Designing a minibinder against A7UA95

The target is the protein with UniProt accession A7UA95, possibly just one domain of it. The site considered here combines a helical surface with a neighboring stretch of strands and loops.

Target sequence: ASLSLLSISDLVPDLQFIFFWMSNAIEILYFIQQKSPAYMQTIELMDDKAGSKESLLSATISANEEAMTILEEVIMYTFQQCVYYITKTLYVVLPGLLDCNPFGTEPSSEQCRRAAGVCVCAVCVMPEAVRRVVSVFQTTSDLLQQYQVHSEIQSQMFAYLFFFTNVSLFNQLIDKGPARGWFQRSRVLQIQASVKILLDWAKGAGHNHLAQKFFAKFCSTVTILASPPQQLSQMSWKALCAEHPSLKPVQLHRILTQYQLMAELGPLPIWQPSSEDEAYIYRTVDLLESFENH

The starting minibinder, 80 residues long: SMTYYVIIRTDNPEDLERIAERLRELAREMGLRVEEVIREGDTLLVYIEGTPEQVERFRREVEEWLKSQGIDARVVVLEV

Here is the predicted structure of the unmutated complex.
Amino acid sequence: ASLSLLSISDLVPDLQFIFFWMSNAIEILYFIQQKSPAYMQTIELMDDKAGSKESLLSATISANEEAMTILEEVIMYTFQQCVYYITKTLYVVLPGLLDCNPFGTEPSSEQCRRAAGVCVCAVCVMPEAVRRVVSVFQTTSDLLQQYQVHSEIQSQMFAYLFFFTNVSLFNQLIDKGPARGWFQRSRVLQIQASVKILLDWAKGAGHNHLAQKFFAKFCSTVTILASPPQQLSQMSWKALCAEHPSLKPVQLHRILTQYQLMAELGPLPIWQPSSEDEAYIYRTVDLLESFENH
Amino acid sequence: SMTYYVIIRTDNPEDLERIAERLRELAREMGLRVEEVIREGDTLLVYIEGTPEQVERFRREVEEWLKSQGIDARVVVLEV
Repeated sequence: ASLSLLSISDLVPDLQFIFFWMSNAIEILYFIQQKSPAYMQTIELMDDKAGSKESLLSATISANEEAMTILEEVIMYTFQQCVYYITKTLYVVLPGLLDCNPFGTEPSSEQCRRAAGVCVCAVCVMPEAVRRVVSVFQTTSDLLQQYQVHSEIQSQMFAYLFFFTNVSLFNQLIDKGPARGWFQRSRVLQIQASVKILLDWAKGAGHNHLAQKFFAKFCSTVTILASPPQQLSQMSWKALCAEHPSLKPVQLHRILTQYQLMAELGPLPIWQPSSEDEAYIYRTVDLLESFENH
Repeated sequence: SMTYYVIIRTDNPEDLERIAERLRELAREMGLRVEEVIREGDTLLVYIEGTPEQVERFRREVEEWLKSQGIDARVVVLEV
């Protein structure tokens, strides 16, 4: 399928089919797991006159293992297919988060305009680009609930979607940020606000812990870039590494370099990497993240 | 204390200098630390360290002042 599929809604029929079979396989797997001890106990109580009890136990164990293996493979395959379709859409819509303005530039009603003039930090307009991303997450959530997919599988799926979002946004920012002006302070604050809208969705959906864990690298990046110069310039390299453990030394170094350019700061002695980190930074192959290192 | 950006956008960029001056005065009066004031076109970015209660009061005072001056501006507070 083409990456030019522009909306998650175009994929819903395919996703419904895949979720249906994944949910069925999960239910059958749990049924076997729930009933297997009782069935084994029934066999143990049988009268064993010709040794058939031991043969039946062995055959039952083998059949259960084979069935569970097949069902686990079906679940894994269908999970991967769901993720494949969802992330194709997500890949197309995520870059828009880096270019949109959540602070509102469009006219609103007279009432809304004056309310926006008094707005607190939680009152941001949801740009179309953010809405498209949230729609992917929301549609995924709705489908998982519709087919009553087991909560552990739901968590694994959202963990992967936050990981994918993290890698996609981080790589785009690092790779394209200088040319696109994404390191300018007002742009960073707009990006931070857009990310907050997605994180608020995650919290409301009960996935805050997954977002905190798997979306950490991009969020740390934006936190550093949004920091005021007076505060950030007081933090040593060691302190920054400790504050942002999701960032590799080469990544932190690049982020601080872009921050220095944006804030018009010269090199700062306290941002000099340790000797150990300096050797690592020299090897630039680890700058971008891989979608496969999950 | 927590760190905030107060972001002000206006259709009349000539007002931004007057707005910036008022924001510095108000912050001084309230004992808030203004770490940075940046102008980008029609937008003023003011970086403030304070408690949520102090920053909310600051926002209200700025809004009231803007209304008193007839300045049409959008005010957003973003926790950093």

All structures and binding outcomes here come from computer prediction, and none has been measured. Each candidate makes swaps in the baseline, the best design so far. Residues are the binder's unless marked as the target's.

The starting design has no reliable placement on the target, so its residues have no known partners. What happens if we swap Leu45 to Gln in strand 3 and Asp72 to Trp in a loop?

Prediction: The calculation is indifferent, and the baseline stays. Gln45 lies against target Ser186 and Leu189, and Trp72 against target Ser109, Cys112, Arg113, Val118 and Cys119. New contacts alone need not improve a design.

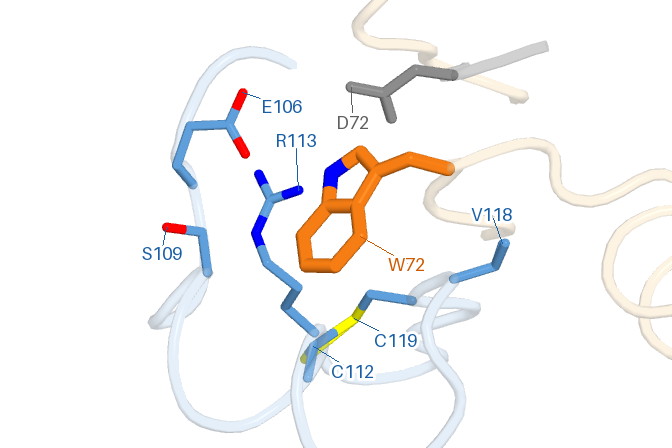
Asp72 to Trp near target Cys112, Arg113, Val118 and Cys119, with the old side chain gray, the new one orange and target residues blue. Here and below, any dashes link polar atoms that lie close in one sampled model; the text counts only contacts that most of the models share.

From the same start, what about Leu45 to Tyr and Glu49 to Lys, both in strand 3?

Prediction: The pair is expected to help and enters the baseline. Tyr45 rests on target Phe103, Ser186 and Leu189 and hydrogen-bonds to target Gln190, while Lys49 only grazes target Gln231. A ring with a polar tip plausibly suits this mixed patch, though neither swap is tested alone.

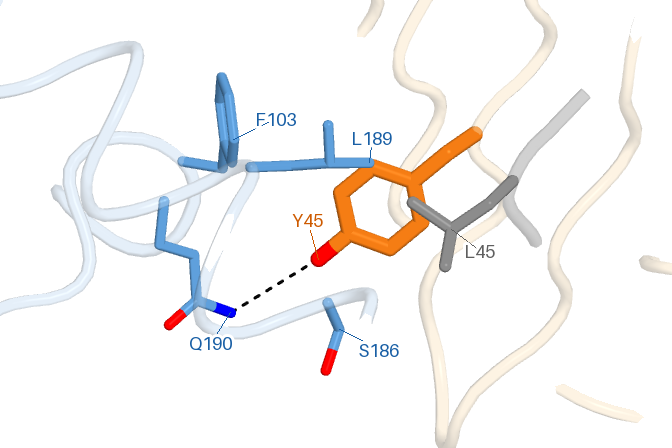
Leu45 to Tyr beside target Phe103, Ser186, Leu189 and Gln190.

Ile7, in strand 1, shares target Phe103 with Tyr45. How does Ile7 to Phe fare alongside Tyr45 to Leu?

Prediction: The calculation strongly disfavors this candidate, and we discard it. The binder no longer has a dependable position. Losing the tyrosine or crowding target Phe103 could be responsible.

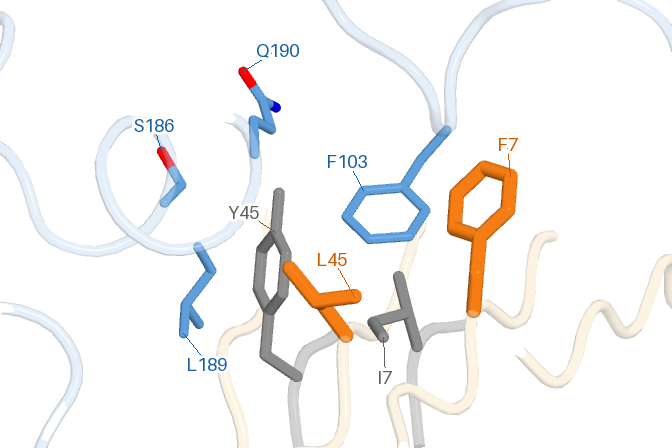
Tyr45 to Leu and Ile7 to Phe, with target Phe103, Ser186, Leu189 and Gln190.

Arg9, also in strand 1, hydrogen-bonds to the backbone of target Gly104. What if Arg9 to Glu accompanies Tyr45 to Leu?

Prediction: Little change is expected, so the baseline stands. Glu9 barely reaches the target, and Leu45 contacts target Arg185, Ser186 and Leu189. Fresh packing by Tyr5 and Ile7 may offset the missing ring.

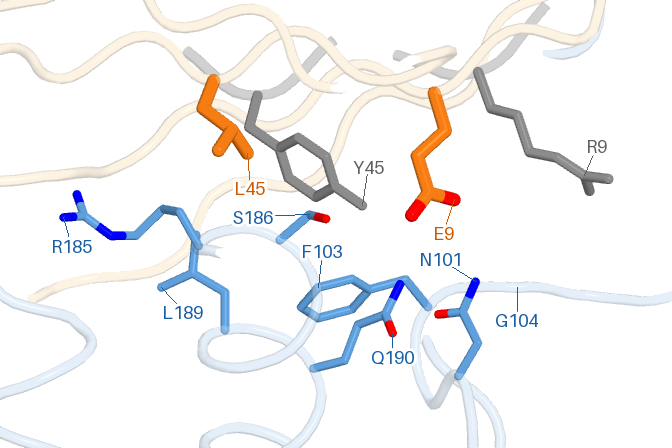
Tyr45 to Leu and Arg9 to Glu among target Phe103, Gly104, Arg185, Ser186 and Leu189.

In strand 3, Thr43 has no lasting partner, while Tyr47 touches target Pro228 and hydrogen-bonds to target Gln231. What follows from Thr43 to Tyr with Tyr47 to Ile?

Prediction: These swaps are predicted to stabilize the complex greatly, and both carry forward. Tyr43 hydrogen-bonds to target Asn101 and leans on target Phe103. Ile47 meets target Leu189 and Pro228. Fuller coverage of the hydrophobic patch is a likely reason, but the credit cannot be divided.

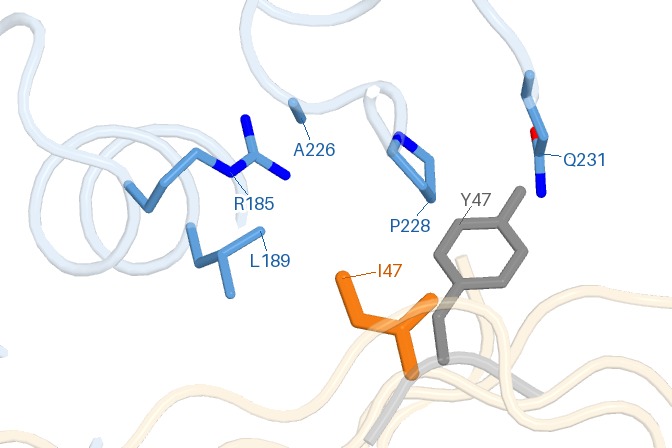
Tyr47 to Ile near target Leu189, Pro228 and Gln231.

Ile7 contacts target Phe103, Glu40 in strand 2 hydrogen-bonds to target Ser186, and Leu66 in helix 2 touches target Val118. In strand 4, Val75 pairs backbones with target Cys119 and Cys121, and Val77 with the latter. What do you expect from Ile7 to Lys, Glu40 to Tyr, Leu66 to Ile, Val75 to Asn and Val77 to Met?

Prediction: The set is expected to hurt badly and is dropped. No trustworthy arrangement emerges. Putting a charge against a phenyl ring and removing strand-favoring valines are both possible causes.

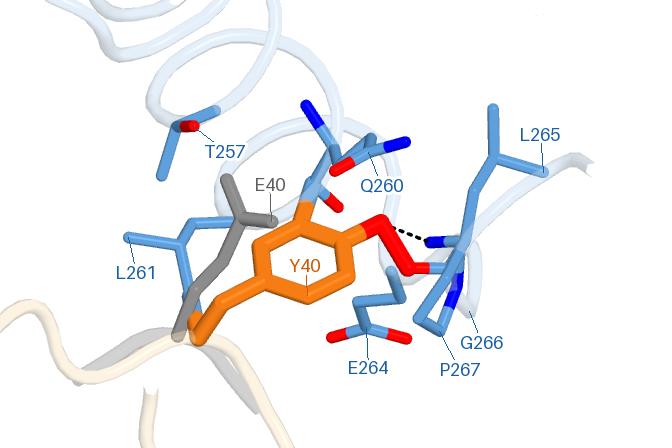
Glu40 to Tyr, with the baseline binder overlaid on the candidate, near target Gln260, Leu261 and Glu264.

Tyr5 in strand 1 contacts target Leu189 and Gln192. In strand 2, Glu36 forms a salt bridge with target Arg185, which Ile38 also touches. Lys49 skims target Gln231, and the Val75 side chain meets target Val120. How about Tyr5 to Val, Glu36 to Lys, Ile38 to Tyr, Lys49 to His and Val75 to Phe?

Prediction: A large destabilization is predicted, and the baseline is kept. The binder's placement becomes uncertain. Lys36 might repel target Arg185, but any of the swaps could contribute.

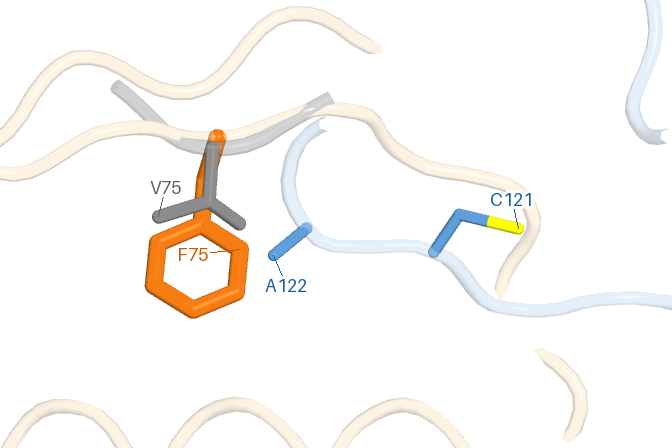
Val75 to Phe, with the baseline binder overlaid on the candidate, beside target Cys121 and Ala122.

Arg9 now lacks a steady partner, while Tyr45 retains its packing and its bond to target Gln190. Where does Arg9 to Leu with Tyr45 to Leu take us?

Prediction: This pair is heavily disfavored by the calculation and is left behind. With no reliable complex to inspect, we can only suspect that the tyrosine's loss goes uncompensated here.

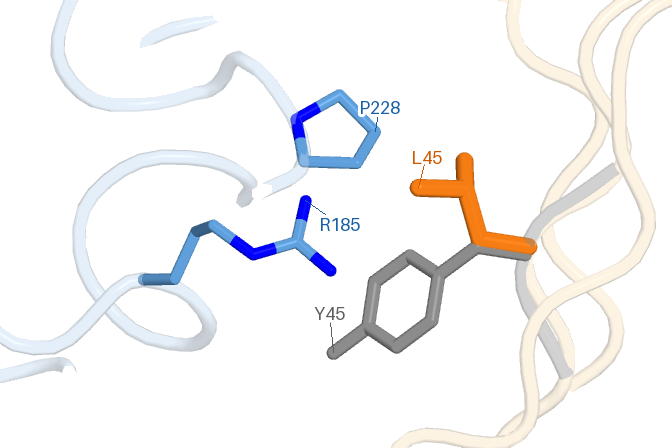
Tyr45 to Leu, with the baseline binder overlaid on the candidate, near target Arg185 and Pro228.

Ile38 sits against target Arg185, and Glu40 bonds to target Ser186. What comes of Ile38 to Leu and Glu40 to Gln?

Prediction: They are expected neither to help nor to hurt, and are not adopted. Leu38 touches target Arg185 and Ser186, and Gln40 preserves the hydrogen bond, which apparently needs no charge.

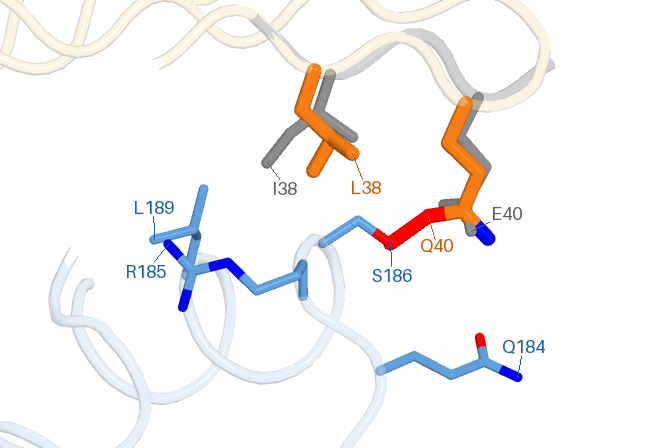
Ile38 to Leu and Glu40 to Gln, with target Gln184, Arg185, Ser186 and Leu189.

Glu40 and Tyr45 both contact target Ser186. What if Glu40 to Gln is paired with Tyr45 to Leu?

Prediction: The combination is predicted to destabilize the complex sharply, so the baseline remains. The binder shifts, and Gln40 scarcely reaches target Ser186. Leu45 still touches target Phe103 and Leu189 but cannot bond to target Gln190. Since Gln40 is tolerated in the previous candidate, suspicion falls on Leu45, although its neutral showing alongside Glu9 suggests that context matters.

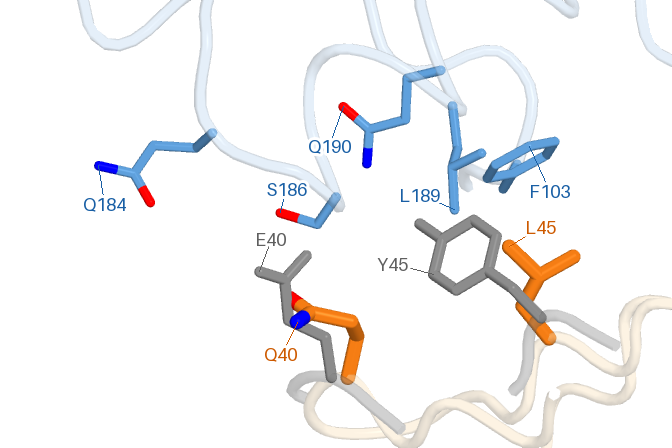
Tyr45 to Leu and Glu40 to Gln beside target Phe103, Ser186, Leu189 and Gln190.

In helix 2, Arg59 touches target Val120 and sits near the like charge of target Arg113, while Lys67 contacts target Ala115, Ala116 and Val118. Leu78 in strand 4 nestles among target Phe103, Cys124, Ala193 and Lys196. Ile7 and Lys49 keep their earlier partners. What results from Ile7 to Val, Lys49 to Thr, Arg59 to Glu, Lys67 to Glu and Leu78 to Phe?

Prediction: The calculation favors this set, which becomes the baseline. Glu67 forms a salt bridge with target Arg113, and Glu59, only brushing target Ala122, removes the like-charge pairing. Phe78 keeps the leucine's contacts and adds target Ile197, while Val7 and Thr49 behave like their predecessors. Better charge matching and fuller packing may both contribute.

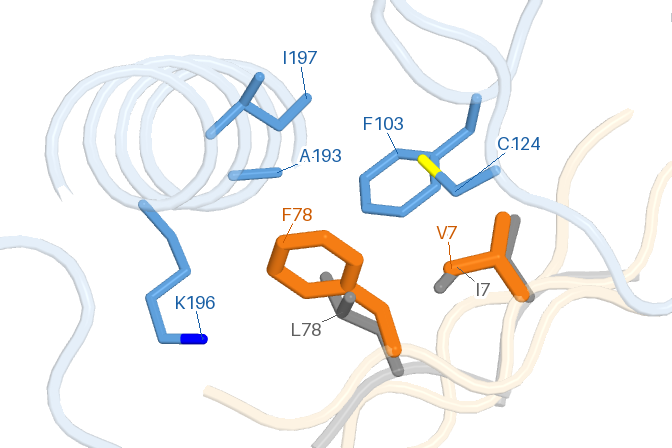
Leu78 to Phe and Ile7 to Val among target Phe103, Cys124, Ala193, Lys196 and Ile197.

Thr49 and Leu66 lightly touch target Gln231 and Val118, respectively. Arg74 in strand 4 bonds to the backbone of target Phe103 and Thr105 and rests on target Pro107. How do Thr49 to Ser, Leu66 to Asp and Arg74 to Met fare?

Prediction: Computed stability is about level, and the baseline holds. Ser49 stays peripheral, Asp66 bonds to the backbone of target Val118, and Met74 lies along target Glu106, Pro107 and Cys119. Gains and losses may cancel.

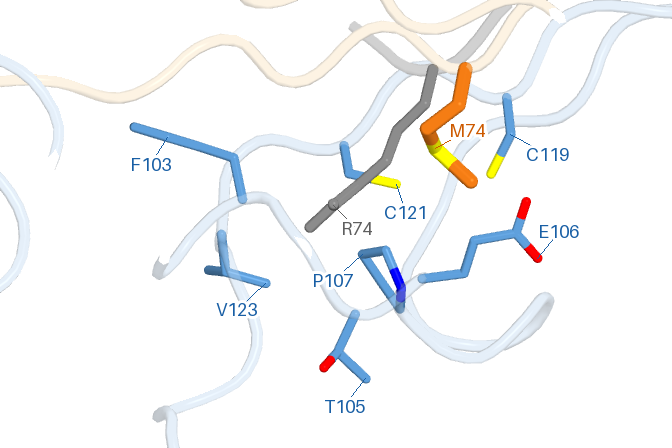
Arg74 to Met near target Phe103, Thr105, Glu106, Pro107 and Cys119.

Glu59 makes a glancing contact with target Ala122. What does Glu59 to Met do alone?

Prediction: No real difference is expected, and Glu59 stays. Met59 finds no consistent partner, suggesting that this position need not be acidic.

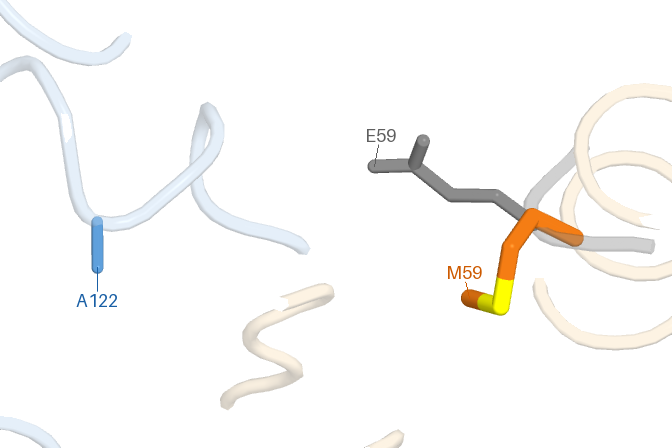
Glu59 to Met beside target Ala122.

Glu40 bonds to target Ser186, Glu59 brushes target Ala122, and Glu67 pairs with target Arg113. What about Glu40 to Thr, Glu59 to Arg and Glu67 to Lys?

Prediction: The calculation has no clear preference, leaving the baseline in place. Thr40 hardly meets target Ser186, Arg59 again approaches target Arg113, and Lys67 rests on target Ala115 and Ala116. The contacts do not explain why this costs so little, and the result cautions against crediting the earlier gain to charge.

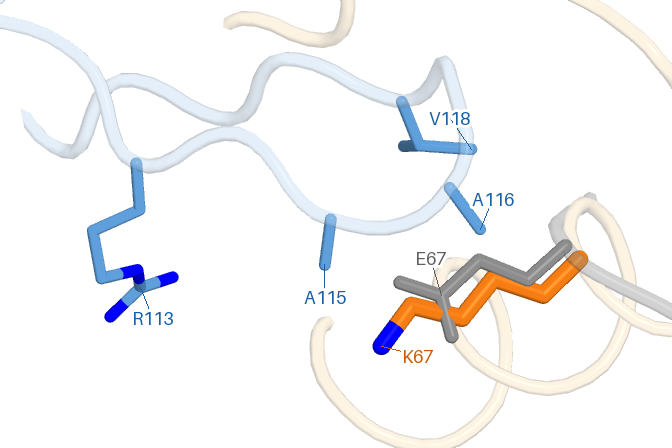
Lys replacing Glu67, with target Arg113, Ala115, Ala116 and Val118.

The best design overall carries Val7, Tyr43, Tyr45, Ile47, Thr49, Glu59, Glu67 and Phe78. It is strongly favored over the start, with a confidently predicted interface.

Final sequence: SMTYYVVIRTDNPEDLERIAERLRELAREMGLRVEEVIREGDYLYVIITGTPEQVERFEREVEEWLESQGIDARVVVFEV

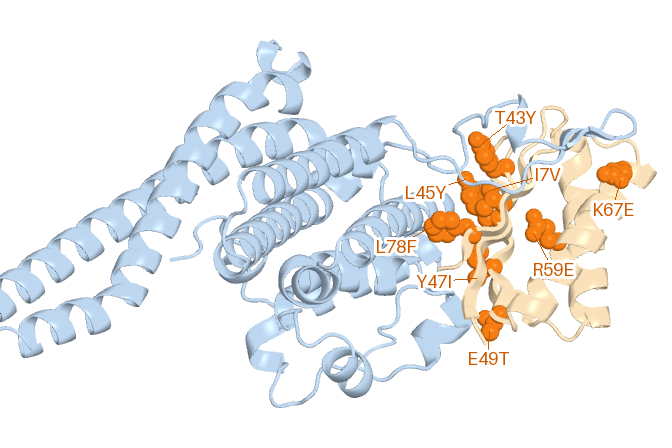
The final complex, with the target pale blue, the binder pale orange and side chains that differ from the start as orange spheres.

What, then, does this target want? The predictions favor a binder sheet covering target Phe103 and Leu189. Tyrosines at 43 and 45 supply both packing and hydrogen bonds, with aliphatic side chains at 7 and 47 and a large hydrophobic one at 78. Strand 4 pairs with the target backbone around Val75, and Glu36 complements target Arg185, though neither contribution is isolated.

The predictions allow more latitude at 49, 59 and 67, and sometimes at 40. They argue against leucine at 45, which appears in several large setbacks and only one neutral replacement of tyrosine. They also disfavor combinations that replace Val75 while placing lysine against target Phe103 or Arg185.